The target is a MarR-family DNA-binding transcriptional regulator from Eubacteriales.

Target sequence: MEDFTTFVCYQLKATMKKVEKYITQEMSQFGLNMAQSFILFTLLEKDGSTLTEIGNRAQIENSSLTTMVDKLEKEGLVERRLYPEDRRVVKLYITPKGRELGEKILAEGSKFNKYLRNNMPGDVEVFFQNLNAISESIDRLNEDKK

Starting minibinder: MTKEEREEMREREIQILEDRQYELFEQEEKLYEMLDSGNLGGYTEEEVKAMIQVLWDEIWKIARRIFELNKQ

Backbone model:
Amino acid sequence: MEDFTTFVCYQLKATMKKVEKYITQEMSQFGLNMAQSFILFTLLEKDGSTLTEIGNRAQIENSSLTTMVDKLEKEGLVERRLYPEDRRVVKLYITPKGRELGEKILAEGSKFNKYLRNNMPGDVEVFFQNLNAISESIDRLNEDKK
Amino acid sequence: MTKEEREEMREREIQILEDRQYELFEQEEKLYEMLDSGNLGGYTEEEVKAMIQVLWDEIWKIARRIFELNKQ
């Protein structure tokens, strides 16, 4: 009998669930999940990003993104501003409070990432190549459904 | 109470709070998925957003408590 726990989708889901739980609990005092943290990271890279740019970089769907941004703004971590040359374009800026929090989270995330990389037995670039191959395969399957 | 006993109680309280907070994050994630899919399970969009707000408030309350415990 084939062991379904050897399925790629099972392994991806189980592994990501472990990683997400660990990092979320290590960062418990910061009050943000990974998706919300990625919003802050995007702004640390490029303050004044549009919501579309943030959603693409952080891999967050539009409806979730707007709701998450509402909450981050309520907590004083980010603020919206209208783009002067096109008032339909909303740009998001990180506040001093958001920068301090985002930098702390990023530092912890980088330390954890270094730990994971150092404990991989093989070439980490092959691991990333395999992840990308899976992602591209899904893109092709979705394209074939047209 | 000894220093060791206080530290053990603090660590236990933090673990309980972290487990509860993680459960709230999981519930919040499901609500975001409902918003993204449009499959709102019989709720309005505003009702789902209100549920997220309640979870968000509790998550931040727990985060502040954990922060204070880490300062001890």
């Amino acid at each position: 009998m084939e062991d379904f726990t050897t399925f790629v989708c099972y392994q991806l889901k189980a592994t990501m669930k472990k990683v997400e739980k660990y990092i979320t609990q290590e960062m418990s005092q910061f009050g943000l999940n990974m998706a919300q943290s990625f919003i802050l990271f995007t702004l640390l890279e490029k303050d004044g990003s549009t919501l579309t740019e943030i959603g693409n970089r952080a891999q967050i769907e539009n409806s979730s993104l707007t709701t998450m941004v509402d909450k981050l703004e309520k907590e004083g971590l980010v603020e919206r501003r209208l783009y002067p040359e096109d008032r339909r374009v909303v740009k998001l800026y990180i506040t001093p409070k958001g920068r301090e929090l985002g930098e702390k989270i990023l530092a912890e995330g980088s330390k954890f990432n270094k730990y994971l990389r150092n404990n991989m037995p093989g070439d980490v670039e092959v691991f990333f190549q395999n992840l990308n191959a899976i992602s591209e395969s899904i893109d092709r399957l979705n394209e074939d459904k047209k | 109470m000894t220093k060791e006993e206080r530290e053990e109680m603090r660590e236990r309280e933090i673990q309980i709070l972290e487990d509860r907070q993680y459960e709230l994050f999981e519930q919040e994630e499901k609500l975001y998925e409902m918003l993204d899919s449009g499959n709102l399970g019989g709720y309005t969009e505003e009702e789902v957003k209100a549920m997220i707000q309640v979870l968000w408030d509790e998550i931040w309350k727990i985060a502040r408590r954990i922060f204070e415990l880490n300062k001890q």

Nothing here was measured: all structures and effects on binding are a model's predictions.

## Trial 1: E18D

Binder E18, on helix 1, hydrogen-bonds and packs with target Q25 and S28. What does a shorter acid do here?

Result: E18D comes out behind the starting design in the prediction. It has no reliable pose to inspect, but aspartate's weaker helix preference may contribute.

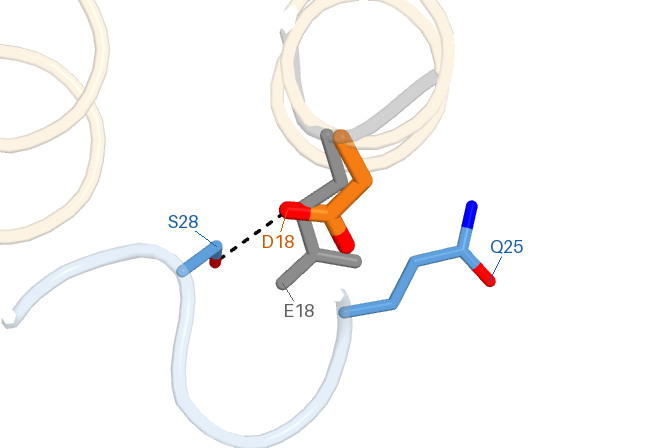
E18D beside target Q25 and S28, with the old side chain gray, the new one orange and target residues blue. Here and below, any dashes link polar atoms that lie close in one sampled model; the text goes by what most predictions agree on, which may be fewer bonds.

## Trial 2: W56E

On helix 2, binder W56 lies against target Q36, K71 and E75. How does glutamate compare?

Result: The substitution comes out ahead and becomes the current lead. E56 hydrogen-bonds to target Q36 and packs against K71, which gains a salt bridge to binder D57. Acidic groups plausibly suit this lysine, outweighing lost backbone hydrogen bonds at target S63 and S64.

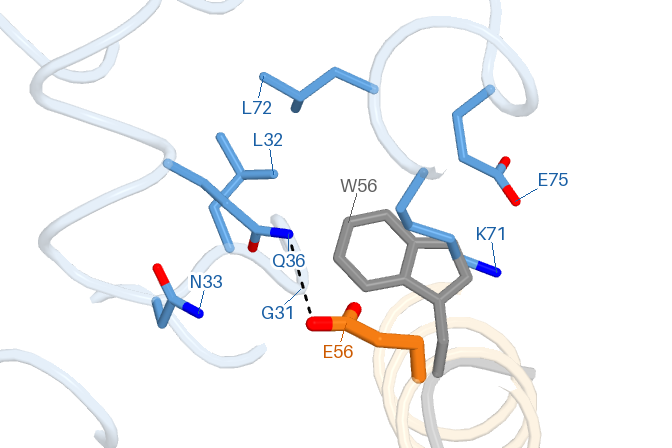
W56E with target Q36, K71 and E75.

## Trial 3: K49L

Binder K49, on helix 2, only grazes target T67. What happens with leucine?

Result: K49L falls behind the current lead. Leucine does pack against T67, so the contacts leave the loss unexplained.

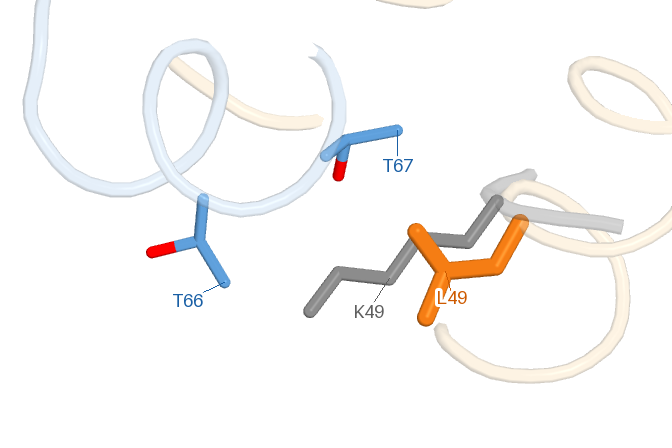
K49L near target T66 and T67.

## Trial 4: A63E

Binder A63 rests against target Q29 from helix 2. How does a longer, charged side chain fare?

Result: The prediction puts A63E far behind, with no dependable pose. Glutamate probably crowds a spot that fits a methyl group.

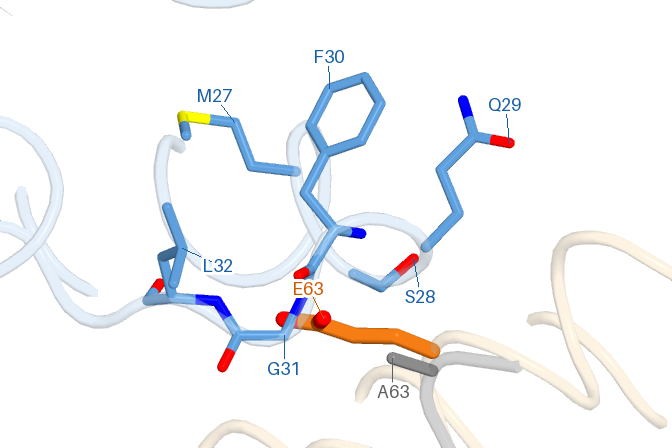
A63E laid onto the earlier design's pose, near target S28, Q29 and F30.

## Trial 5: W60H

Binder W60, on helix 2, hydrogen-bonds to the backbone of target G31 and packs against G31, L32, K71, E75 and L77. What does a smaller ring change?

Result: W60H comes out about level, and tryptophan stays. Histidine touches only target G31 and E75, and binder D57 loses its salt bridges. New hydrogen bonds from binder Y32 and D36 to target S64, and from binder Q53 to target K71, may compensate.

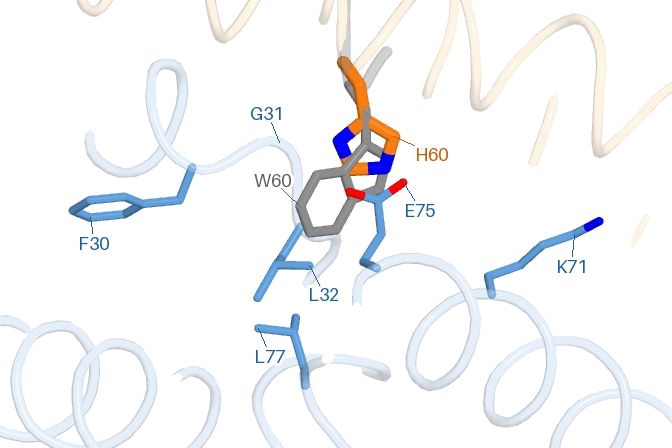
W60H among target G31, L32, E75 and L77.

## Trial 6: Y32Q

Binder Y32, on helix 1, covers target S64, T67 and M68. How does glutamine compare?

Result: This variant comes out behind. Glutamine hydrogen-bonds to S64 and T67 but no longer packs against T67 or M68, suggesting that a ring's surface is worth more here than those bonds.

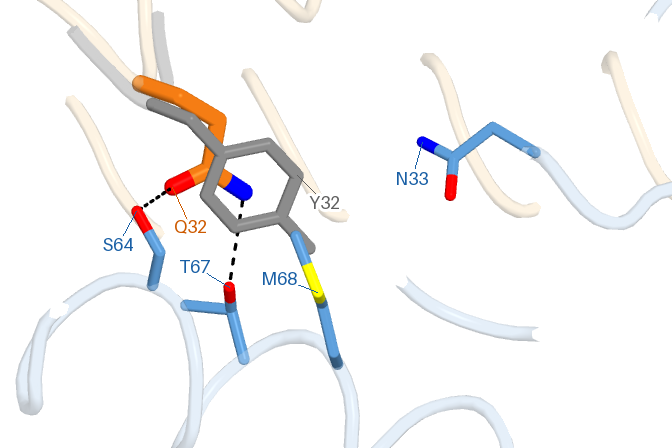
Y32Q facing target S64, T67 and M68.

## Trial 7: Y22A

Binder Y22, on helix 1, leans on target K21 and T24. What follows from trimming it to alanine?

Result: Y22A lands far behind, and the model cannot place it confidently. The ring likely supplies important packing against the hydrocarbon parts of lysine and threonine.

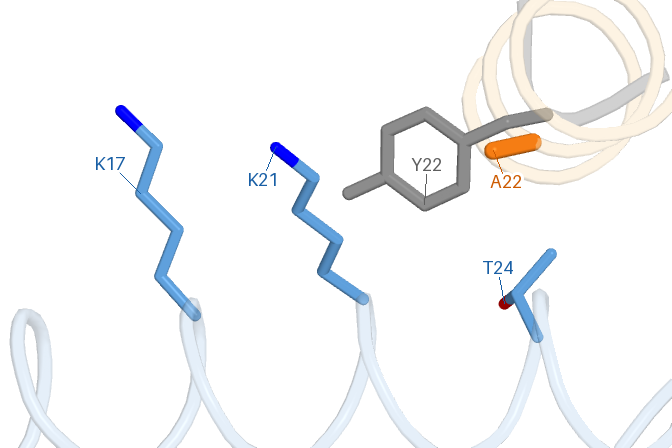
Y22A beside target K21 and T24.

## Trial 8: F25L

Binder F25, on helix 1, nestles against target T24, G31, L32 and N33. What does leucine do in its place?

Result: F25L comes out far behind, without a trustworthy pose. Leucine is also hydrophobic, so the size and flatness of phenylalanine probably matter.

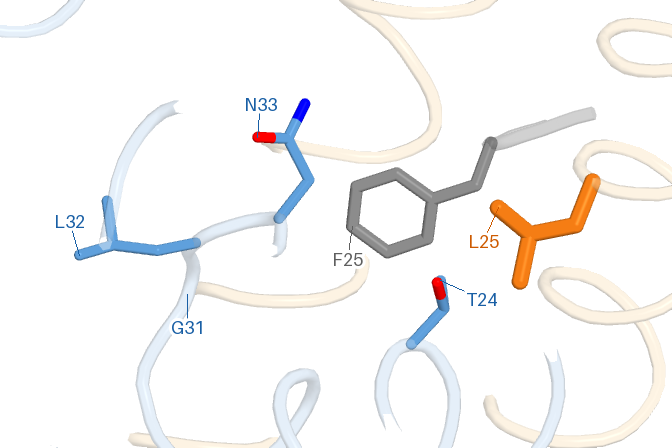
F25L with target T24, G31, L32 and N33.

## Trial 9: F25N

How does polar asparagine fare where binder F25 meets those same four target residues?

Result: The prediction leaves F25N far behind too, with its placement uncertain. A small amide presumably cannot replace the ring's broad nonpolar face.

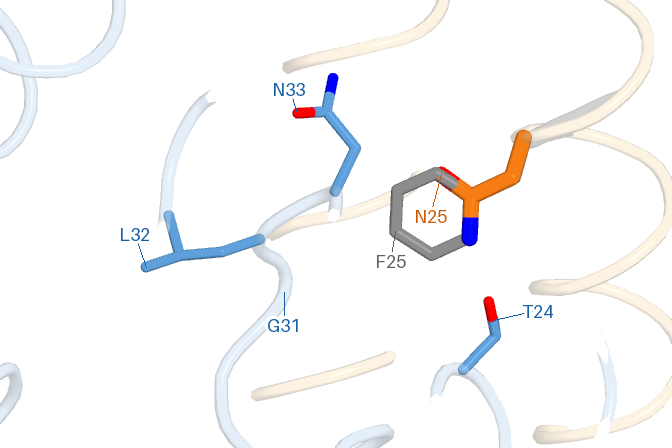
F25N laid onto the earlier design's pose, near target T24, G31, L32 and N33.

## Trial 10: Y32E

What happens when glutamate replaces binder Y32 against target S64, T67 and M68?

Result: Y32E ends up far behind and yields no convincing pose. It loses the ring, as glutamine did, and may pay a further cost for partly burying a charge.

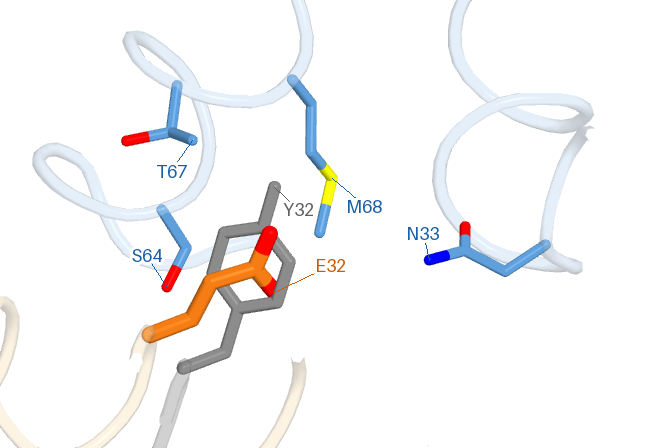
Y32E near target S64, T67 and M68.

## Trial 11: Y32H

How does histidine compare with binder Y32 on that patch of target S64, T67 and M68?

Result: Y32H comes out roughly even, so the current lead keeps tyrosine. Histidine packs against all three residues and hydrogen-bonds to S64. Across these substitutions, a ring seems to be the useful feature.

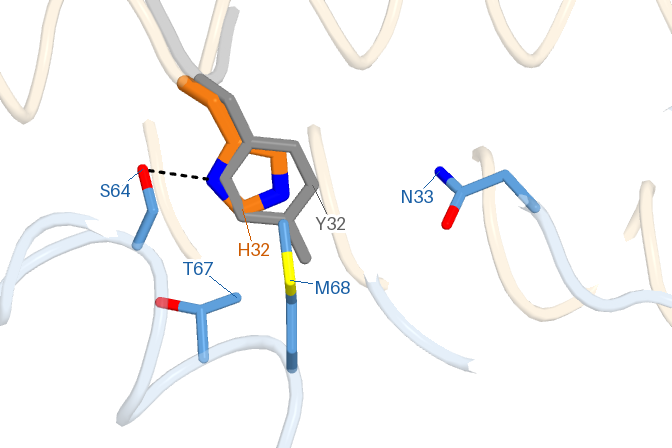
Y32H against target S64, T67 and M68.

## Trial 12: F67H

Binder F67, on helix 2, packs against target Q29. What does a polar ring do?

Result: The prediction is about level, and F67 remains. Histidine trades the packing for a hydrogen bond to Q29, apparently an even exchange.

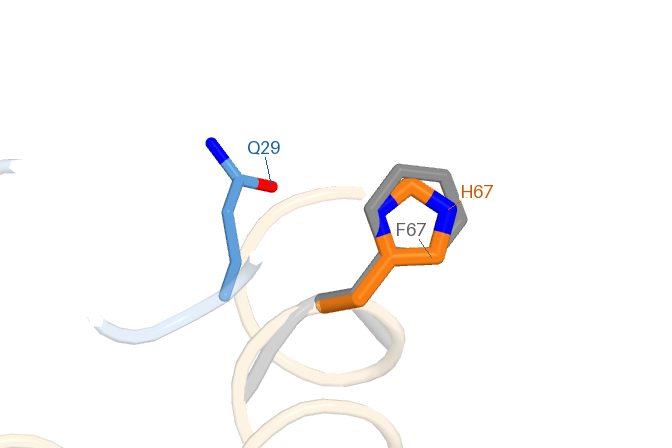
F67H beside target Q29.

## Trial 13: N70Q

Binder N70, on helix 2, scarcely reaches target Q29. What does one more methylene group change?

Result: N70Q comes out ahead and joins W56E in the current lead. Glutamine packs against Q29, so the extra reach likely helps, perhaps along with its greater helix preference.

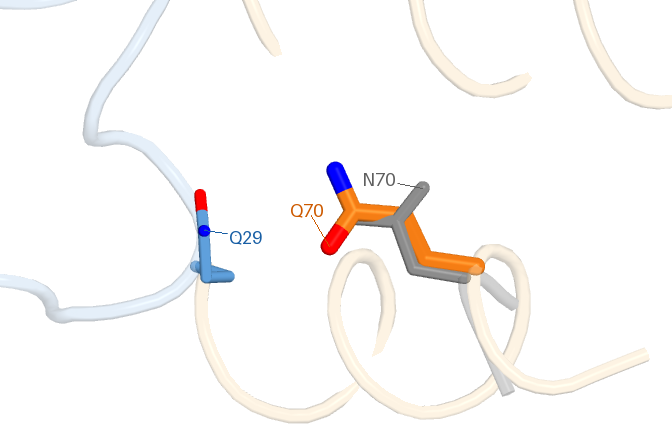
N70Q beside target Q29.

## Trial 14: E18A

Binder E18 packs against target Q25 and S28 and hydrogen-bonds to S28. How does alanine fare?

Result: E18A is about even with the current lead and is not kept. Alanine touches only Q25, so the S28 bond appears dispensable. Aspartate's earlier setback may therefore reflect its own properties, such as poor helix formation, more than a lost contact.

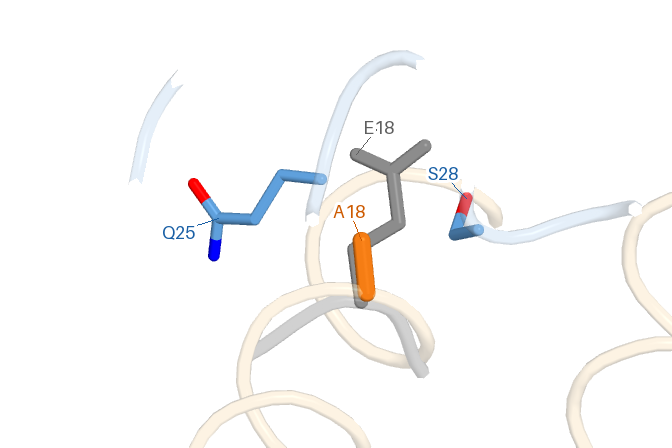
E18A near target Q25 and S28.

## Trial 15: F25N

In the current lead, binder F25 contacts target T24, L32 and N33. What does asparagine do now that N70Q is present?

Result: Once again, F25N comes out far behind. Asparagine merely brushes T24, and hydrogen bonds from binder D19 to target Q25 and binder E28 to target N33 disappear. The ring may also steady neighboring contacts.

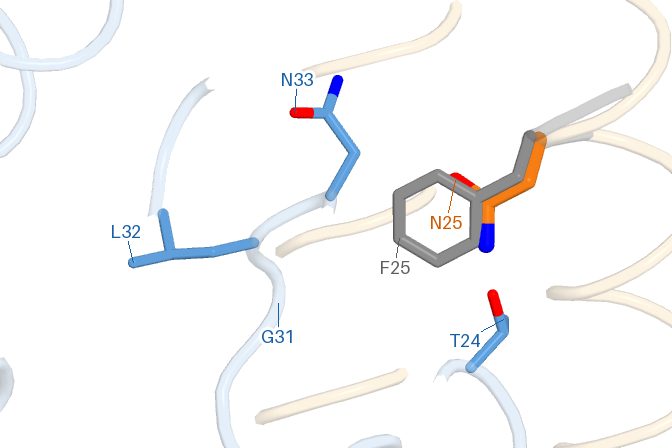
F25N with target T24, G31, L32 and N33.

## Trial 16: E28A

Binder E28, on helix 1, hydrogen-bonds to target N33. What happens when alanine replaces it?

Result: E28A comes out ahead and is carried forward. Alanine makes no lasting target contact, and binder D57 now sits near the like-charged target E75, so the contacts do not explain the gain. Alanine may favor the helix or avoid the cost of stripping water from an acid.

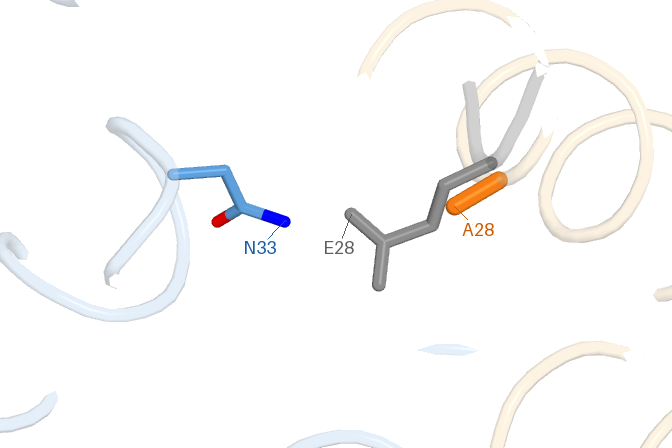
E28A near target N33.

## What the target wants

The best design combines W56E, N70Q and E28A. It comes out far ahead of the start in the prediction, with a confidently modelled interface.

Final minibinder: MTKEEREEMREREIQILEDRQYELFEQAEKLYEMLDSGNLGGYTEEEVKAMIQVLEDEIWKIARRIFELQKQ

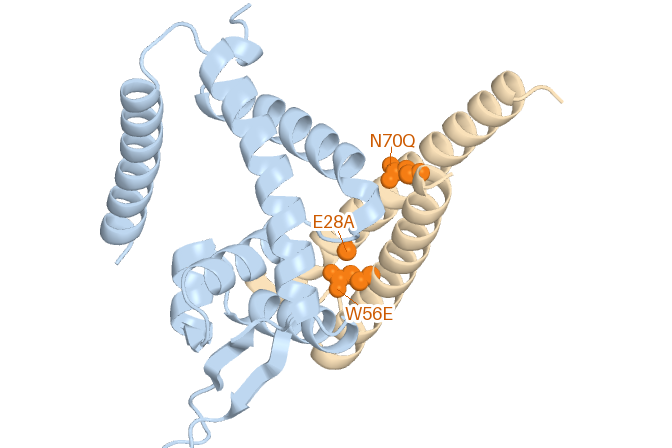
The final complex, with the target pale blue, the binder pale orange and side chains that differ from the start as orange spheres.

On binder helix 1, the predictions favor three rings: Y22 against target K21 and T24, F25 against target T24 and the G31 to N33 loop, and tyrosine or histidine at position 32 against target S64, T67 and M68. Alanine is preferred to glutamate at binder position 28, and either serves at 18.

On binder helix 2, they favor glutamate at 56 near target Q36 and K71, with binder D57 pairing with target K71 and K74. Facing target Q29, they favor small alanine at binder position 63 and glutamine at 70. Binder W60 and F67 can each give way to histidine with little predicted change.

The predictions argue most strongly against removing the binder's rings at 22 and 25 or placing glutamate at 32 or 63, and also against E18D, Y32Q and K49L. Added contacts alone are a poor guide, since the last two each form new ones and still come out behind.